# Substitutions at the interface between a nanobody and a DUF2017 family protein

The target was a DUF2017 family protein from Verrucomicrobiota, with the sequence: MRLVEAKDGLFVFHLAKRERALLTHVLKMFPVGSGPVAPLSKSGDEQKLAEHERSLEEALAEQRTEHKRLLDAFLGEQGRFAEDKSGFRLRLTTAQMDWLLRVLNEVRVGLWMKLGRPEELAPLVLAGQLDSVVAMEICALFQSRLLAALGGRQE

The starting nanobody, numbered sequentially rather than by an antibody scheme, was: EVQLLESGGGEVQPGGSLRLSCAASGFTVSESFMSWYRQAPGKQREWVSTILLFGTTVYAESVKGRFTISRDNAKNTLYLQMSSLRAEDTAVYYCAKSESLGMADVTNPDNYDYWGQGTLVTVKP

Predicted starting complex, target first:
Amino acid sequence: MRLVEAKDGLFVFHLAKRERALLTHVLKMFPVGSGPVAPLSKSGDEQKLAEHERSLEEALAEQRTEHKRLLDAFLGEQGRFAEDKSGFRLRLTTAQMDWLLRVLNEVRVGLWMKLGRPEELAPLVLAGQLDSVVAMEICALFQSRLLAALGGRQE
Amino acid sequence: EVQLLESGGGEVQPGGSLRLSCAASGFTVSESFMSWYRQAPGKQREWVSTILLFGTTVYAESVKGRFTISRDNAKNTLYLQMSSLRAEDTAVYYCAKSESLGMADVTNPDNYDYWGQGTLVTVKP
């Protein structure tokens, strides 16, 4: 994934065919897991606190549903990946850059939590968790490329 | 067109060191899973090491601590630094690339689509 143009809040990237497949693969994993909100207290207000935790979980679920809807619309938009001789062109606004960074991070962190919050990924590759480790690496790769494109623009 | 060319093999005494190179063309080494395999006479190809997209490295137990996989993105080249070499390390060494990044097992040679012609490493008894 290579930045080919950045002008007027518009970023144009070139993706090889394989890179588009990788990006689409990890984006379609969203959302990854949703755990319960950690308890706020163990006091005698457990019923009131449980209601607040449920309300927060419902709000977070609605937000993820809206983000998933937007992601599906983004991926399904005709011309989003404009084909050329060597691959695809992907055009992103600054807002779409920020949004993709958040989606990629939620996939990566969600996978990390499902793997047991490991300190190192190498042992998990041989323990039958290759697909999850690979997906986390793909997310990190694309996050790195998007951040590099933004890094020279954040003055 | 994908091409892989190994080099750096040769004869070495036990305890010696060698560095193998795999020059790649037709793709970017940092965007693929790449592995080293070896094949001793009369044996099947054996997985040695893999480097993942973001640089996670994994090794067969028989070489862990003695071999180091790395890459140079500017030269589009994969490396295997071998040290503390033993007679049982004698083999033809191959680099390999997979087209698929959704594979379940880096140690299965059937998951690799492109192979170099190999470079011979001989560790004298």

All structures and binding effects described here were model predictions, and experiments might give different results.

## The binder's three CDR loops

The first trial combined F33L in CDR1 with T56N in CDR2, and the variant ranked lower than its parent, the starting design. Binder F33 had rested against target V134, while T56 had touched target A122 and hydrogen-bonded to target E137. The variant could not be placed reliably on the target, so the fate of these contacts was unknown, and neither substitution was kept.

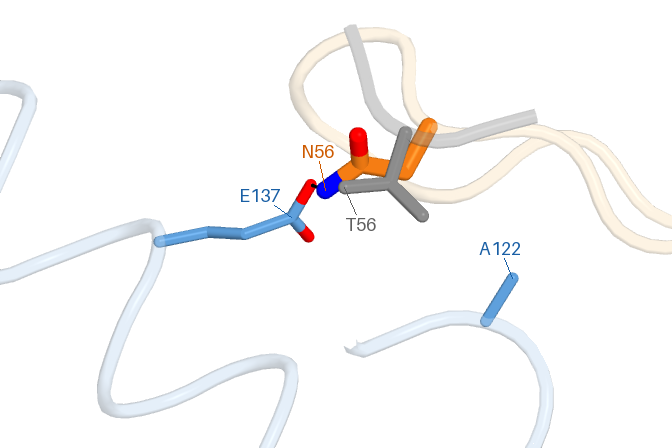
T56N is shown with target A122 and E137, with the old side chain in gray, the new one in orange and target residues in blue. In every panel, a dashed line is a polar contact in that particular model; the discussion ignores those that don't recur across predictions.

G102F, in CDR3, left predicted affinity essentially unchanged in trial 2. The glycine had only grazed target D131, whereas the phenylalanine reached target L22, H25 and I138. An aromatic ring seemed suited to this largely nonpolar patch, and the contacts did not explain the lack of benefit. The parent was retained.

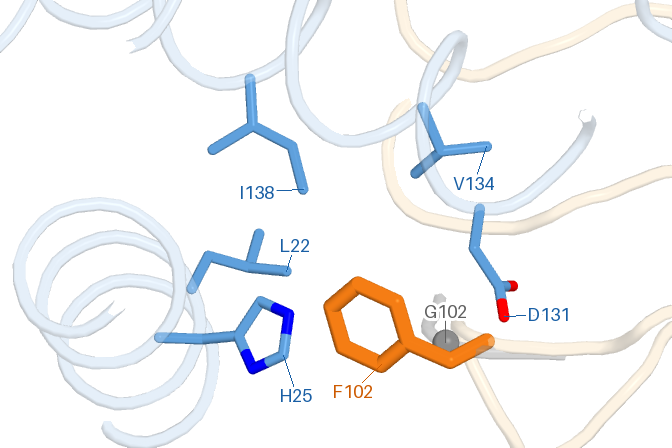
G102F is shown with target L22, H25, D131, V134 and I138.

In trial 3, the predicted effect of D105Y in CDR3 was negative. The aspartate had made only marginal contact with target L130, and no dependable binding geometry emerged for the variant. An indirect effect on the loop was possible, but the cause remained unclear, and D105 stayed.

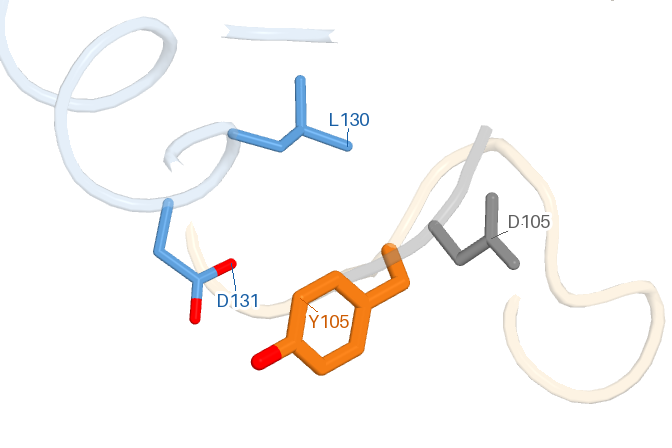
D105Y appears beside target L130 and D131.

Trial 4 paired L101F with V106Y in CDR3, and predicted affinity fell sharply. In the parent, L101 lay against target L22, and V106 against target V125 and L130. The variant had no well-defined placement and was discarded. One or both aromatic rings may have been too bulky for sites that had held smaller aliphatic side chains.

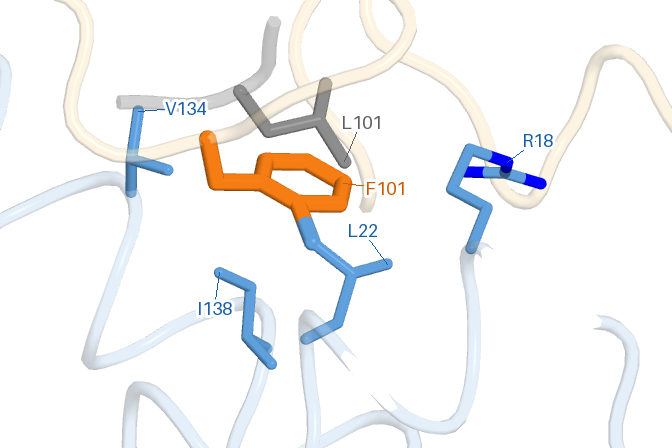
L101F is drawn with target R18, L22, V134 and I138.

## CDR2 around target E137, and the neighbouring loops

With S32N in CDR1 and F54L in CDR2, trial 5 ranked higher and became the parent. Binder S32 had lacked a consistent partner, while N32 lightly touched target R18. L54 preserved the phenylalanine's contacts with target E137, A140 and L141 and added a backbone hydrogen bond to E137, suggesting that this helical surface did not require a ring. In CDR3, binder E99, L101 and M103 gained contacts with target R18, H25 and L130, respectively. The benefit could not be assigned to either substitution alone.

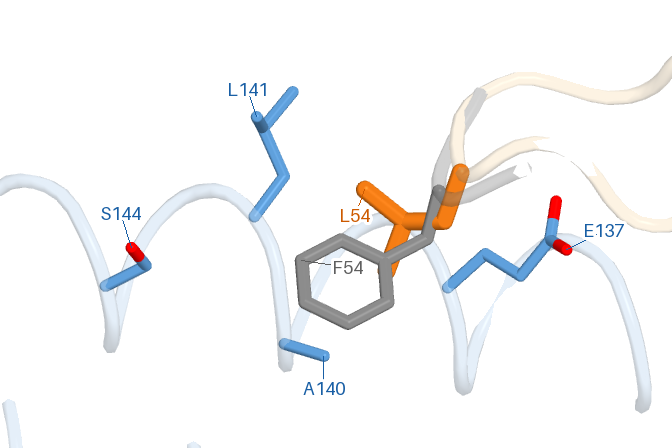
F54L is shown with target E137, A140, L141 and S144.

L53I in CDR2 made little difference to the ranking in trial 6. Both isomers touched target I138 and formed a backbone hydrogen bond to target E137. Isoleucine also reached target L22, but binder L52 lost contact with target L130, and binder E99 with target R18. These changes may have offset one another, and leucine was retained.

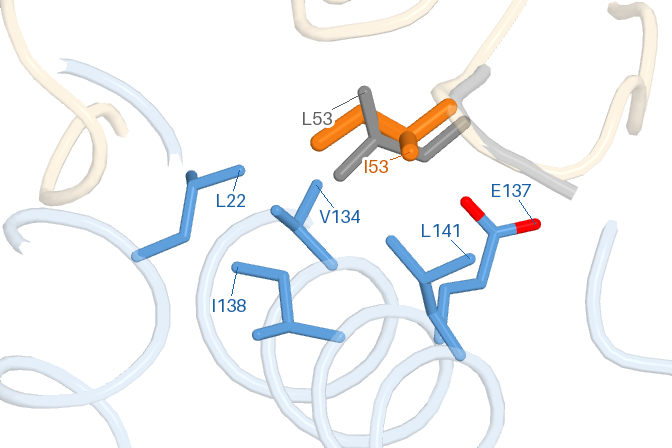
L53I appears among target L22, V134, E137, I138 and L141.

Trial 7 introduced G102F into the current parent, and predicted affinity rose. As before, a glancing contact with target D131 gave way to packing against target L22, H25 and I138. Binder L101 exchanged its contact with target H25 for one with target R18, while binder E99 and M103 lost theirs with target R18 and L130. Since the same substitution had been neutral in trial 2, the value of the ring apparently depended on the background containing N32 and L54. F102 was carried forward.

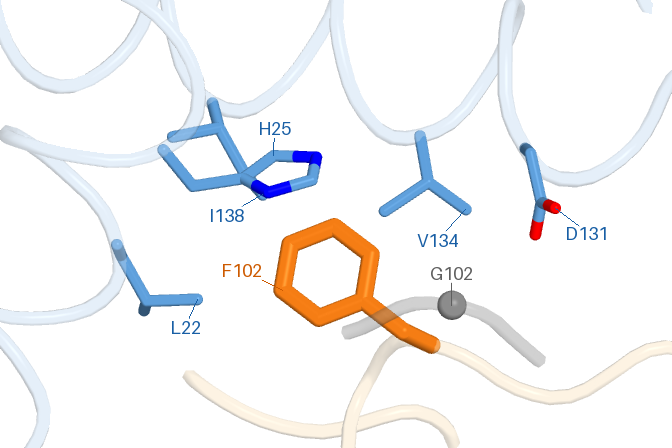
G102F is drawn alongside target L22, H25, D131, V134 and I138.

Predicted affinity was much lower with L52N in trial 8. This CDR2 leucine had lain against target E137, and the variant gave no trustworthy model of the complex. Asparagine is close to leucine in size but is polar, so the result suggested a need for nonpolar packing here, even beside an acidic residue. The parent kept L52.

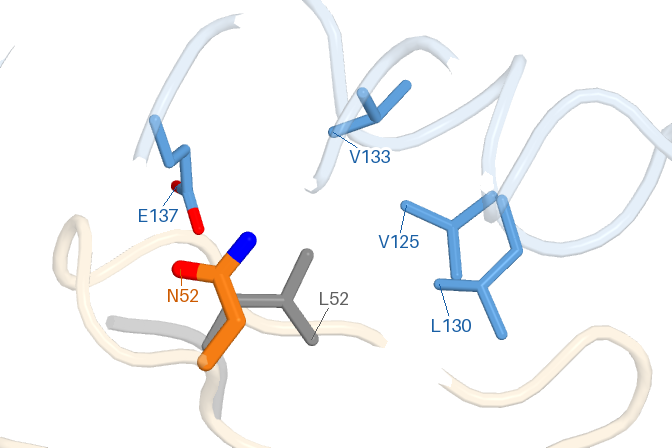
L52N is shown with target V125, L130, V133 and E137, with the variant superimposed on the parent's pose.

In trial 9, Y59F in CDR2 had no appreciable predicted effect. Either ring merely brushed target L126, so the tyrosine hydroxyl appeared to contribute little to the interface. The substitution was not adopted.

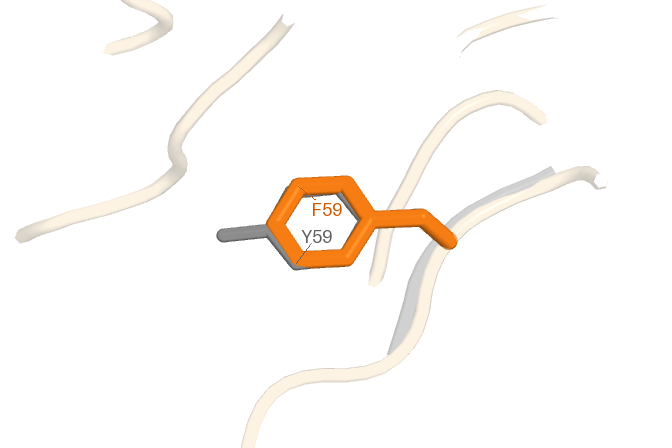
Y59F is shown with no target residue near enough to be drawn.

The L54H variant of trial 10 ranked lower than the parent. Leucine had contacted target E137 and L141, and histidine kept both, adding target A140 and a backbone hydrogen bond to E137. Binder G55 also gained a backbone hydrogen bond to that glutamate, and binder T56 reached target L121. However, binder F33 lost target V134, and binder K97 came close to the similarly charged target R18. These costs, or that of placing a polar ring on a nonpolar surface, may have outweighed the gains. L54 remained.

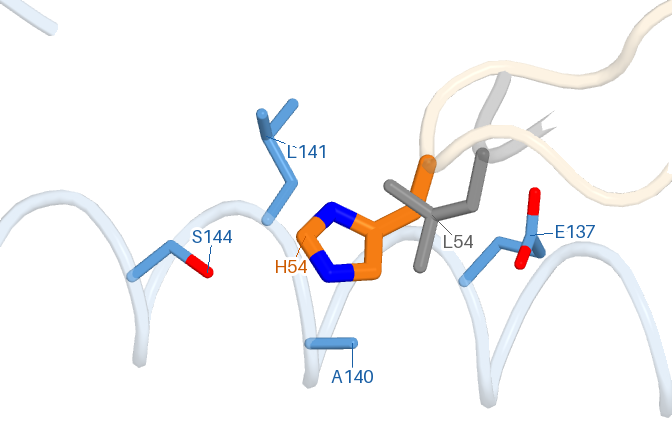
L54H appears with target E137, A140, L141 and S144.

## CDR3 and CDR1 near target D131 and the R18 helix

The predicted effect of A104G in trial 11 was positive. The CDR3 alanine had scarcely touched target L130, whereas glycine formed a backbone hydrogen bond to target D131. Binder F102 also extended its packing to target D131 and A135. Glycine permits backbone conformations that alanine disfavors, which may have let the loop settle closer to the helix. This variant became the parent.

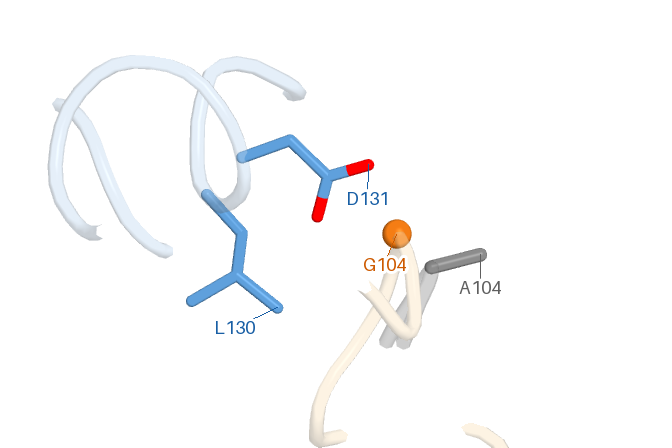
A104G is shown beside target L130 and D131.

Trial 12 combined E31K and F33I in CDR1, and predicted affinity was higher. Binder position 31 kept its backbone hydrogen bond to target R18, and lysine added a salt bridge to target E19, a residue that E31 had approached with like charge in the starting design. F33 had packed against target L130 and V134, which the smaller isoleucine only skimmed. Binder L54 also regained a backbone hydrogen bond to target E137. Better charge pairing was a plausible explanation, although neither substitution was tested alone, and both were carried forward.

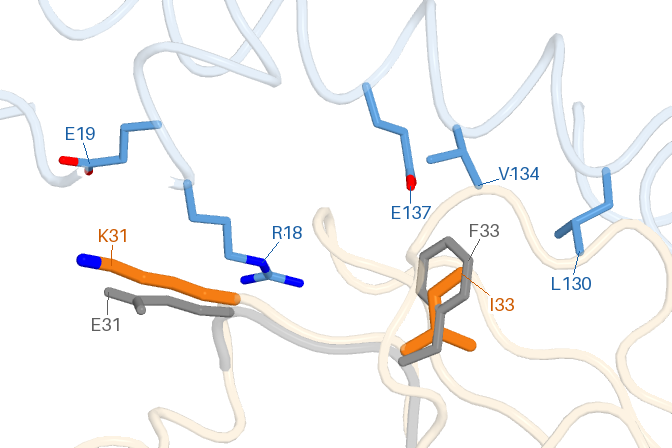
F33I and E31K are drawn with target R18, E19, L130, V134 and E137.

When L101W and F102K were introduced into CDR3 in trial 13, predicted affinity fell. Tryptophan kept the leucine's contact with target L22, lost target R18, and reached target A21, H25 and I138. Lysine retained only target H25, giving up the phenylalanine's contacts with target D131, V134, A135 and I138. Elsewhere, binder L52 and V106 gained target V134 and V125, respectively, and binder E99 formed a backbone hydrogen bond to target R18. Losing the ring at position 102 may have outweighed these additions, but the two effects could not be separated. The pair was dropped.

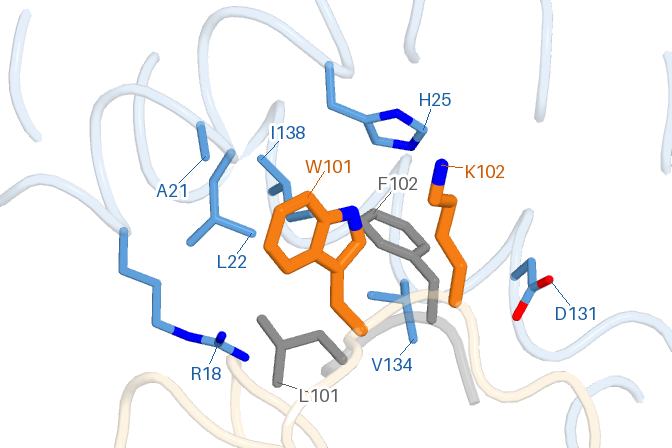
L101W and F102K appear with target R18, A21, L22, H25, D131, V134 and I138.

## Side chains along CDR2 and CDR3

Trial 14, carrying L53H and F102R, ranked far lower than the parent. Histidine preserved the backbone hydrogen bond to target E137 but lost the leucine's packing against target E137 and L141. Arginine, like lysine before it, kept only target H25 among the phenylalanine's partners. Binder V106 gained target V125, but target R18 lost both its hydrogen bond with binder N32 and its contact with binder L101. The decline was consistent with poorer nonpolar packing in both loops, and neither substitution was kept.

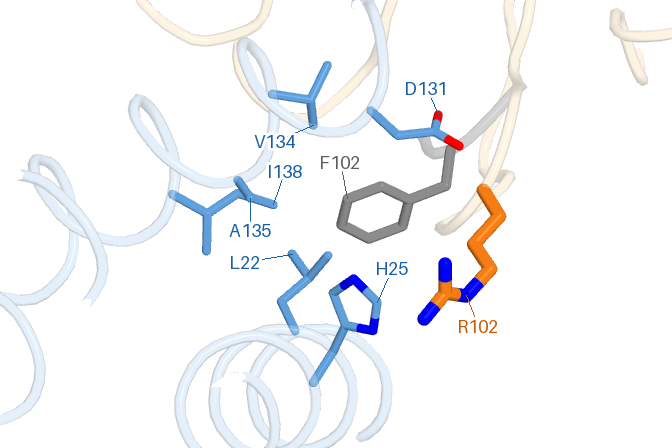
F102R is shown with target L22, H25, D131, V134, A135 and I138.

Together, L52N and L101Y had a strongly negative predicted effect in trial 15. Binder L52 had contacted target E137, and binder L101 target R18 and L22, but the variant's position on the target was too uncertain to interpret. Because L52N alone had caused a large decline in an earlier parent, the result said little about the tyrosine. Both leucines stayed.

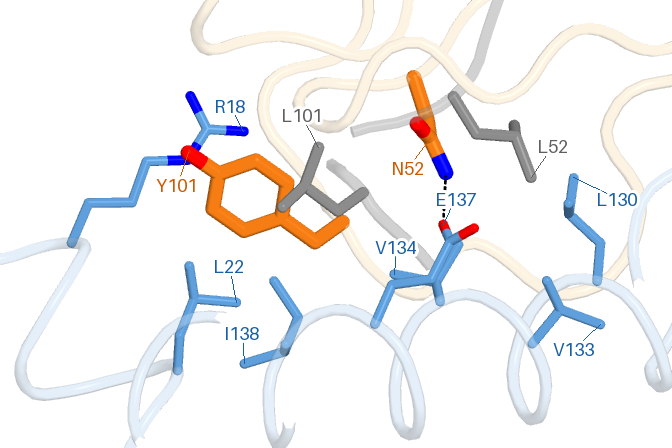
L101Y and L52N are drawn with target R18, L22, L130, V133, V134, E137 and I138.

In trial 16, L52I with M103V gave lower predicted affinity. Isoleucine maintained the contact with target E137, while valine kept the backbone hydrogen bond to target D131 but lost the methionine's contact with target L130. Valine may have been too short to reach that leucine, although a cost from the altered branching at binder position 52 could not be excluded. The parent was unchanged.

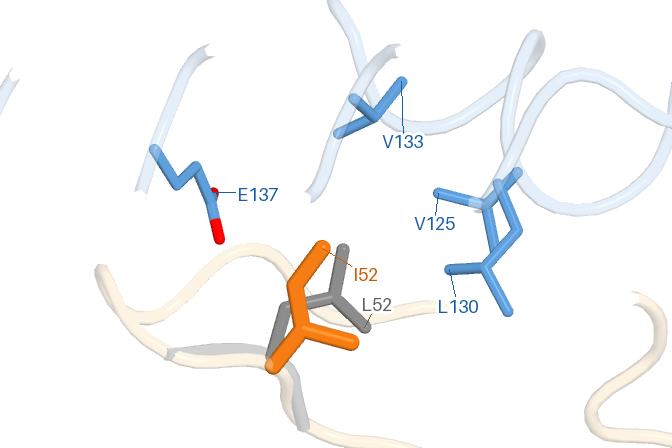
L52I appears with target V125, L130, V133 and E137.

D105Y recurred in trial 17 and ranked roughly level with the parent. The aspartate's slight contact with target L130 was replaced by tyrosine packing against target G128, and binder V106 gained target V125. Compared with trial 3, this background appeared more tolerant of the ring, but the added contacts brought no clear advantage and the substitution was not adopted.

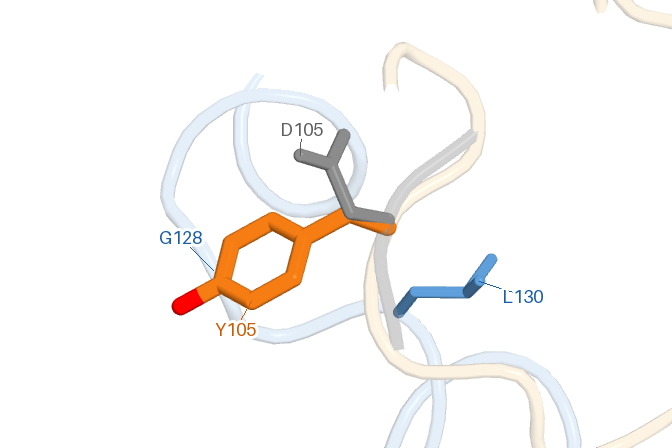
D105Y is shown beside target G128 and L130.

With G55A in CDR2, predicted affinity held about steady in trial 18. Glycine had been at the edge of contact with target E137, and alanine had no persistent partner on the target. The position seemed peripheral enough to accept a methyl group, and the parent was retained.

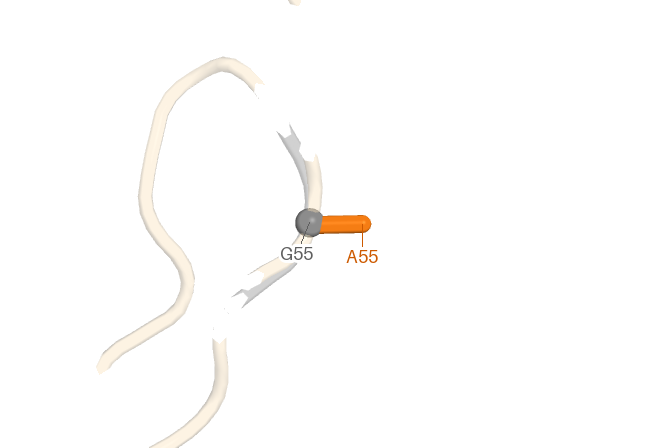
G55A is shown with no target residue close enough to include.

## The interface as a whole

The best design overall was the variant from trial 12, which carried E31K, S32N, F33I, F54L, G102F and A104G. It ranked far higher than the starting design, and its interface was predicted with confidence.

Its sequence was: EVQLLESGGGEVQPGGSLRLSCAASGFTVSKNIMSWYRQAPGKQREWVSTILLLGTTVYAESVKGRFTISRDNAKNTLYLQMSSLRAEDTAVYYCAKSESLFMGDVTNPDNYDYWGQGTLVTVKP

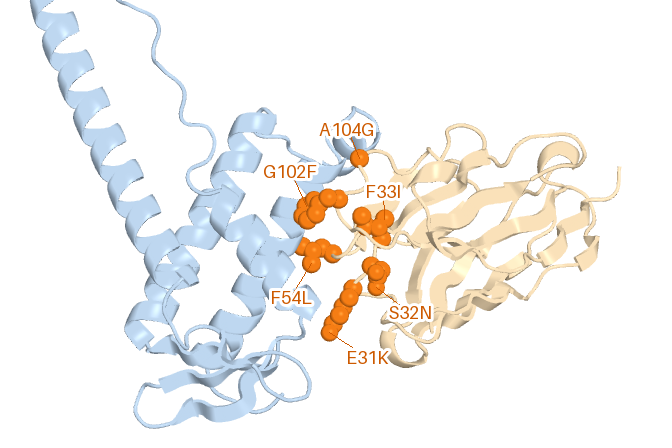
The final complex is shown with the target in pale blue, the binder in pale orange and the side chains that differ from the start as orange spheres.

The predictions favored a binder that laid nonpolar side chains along the target's helices and made backbone hydrogen bonds to target E137 and D131. In CDR2, this meant leucines at positions 52 to 54, gathered around target E137 and L141. Binder W47, T56 and V58 covered the adjoining patch of target A122, V125 and L126. In CDR3, the favored arrangement had leucine at 101 against target R18 and L22, an aromatic ring at 102 between target H25 and the helix bearing V134 and I138, and methionine at 103 and valine at 106 against target L130. Glycine at 104 suited the approach to target D131. In CDR1, lysine at 31 paired with target E19 and asparagine at 32 hydrogen-bonded to target R18, although each was assessed only alongside another substitution.

The predictions disfavored polar replacements in the nonpolar core, most clearly asparagine at binder position 52 and, less severely, histidine at 54. Histidine at 53, a positive charge at 102, aromatic rings at 101 or 106, and the combinations F33L with T56N and L52I with M103V also accompanied lower predicted affinity, though all of that evidence came from paired substitutions. Additional contacts did not by themselves ensure a higher rank, and the predicted value of a substitution could change with the parent that received it.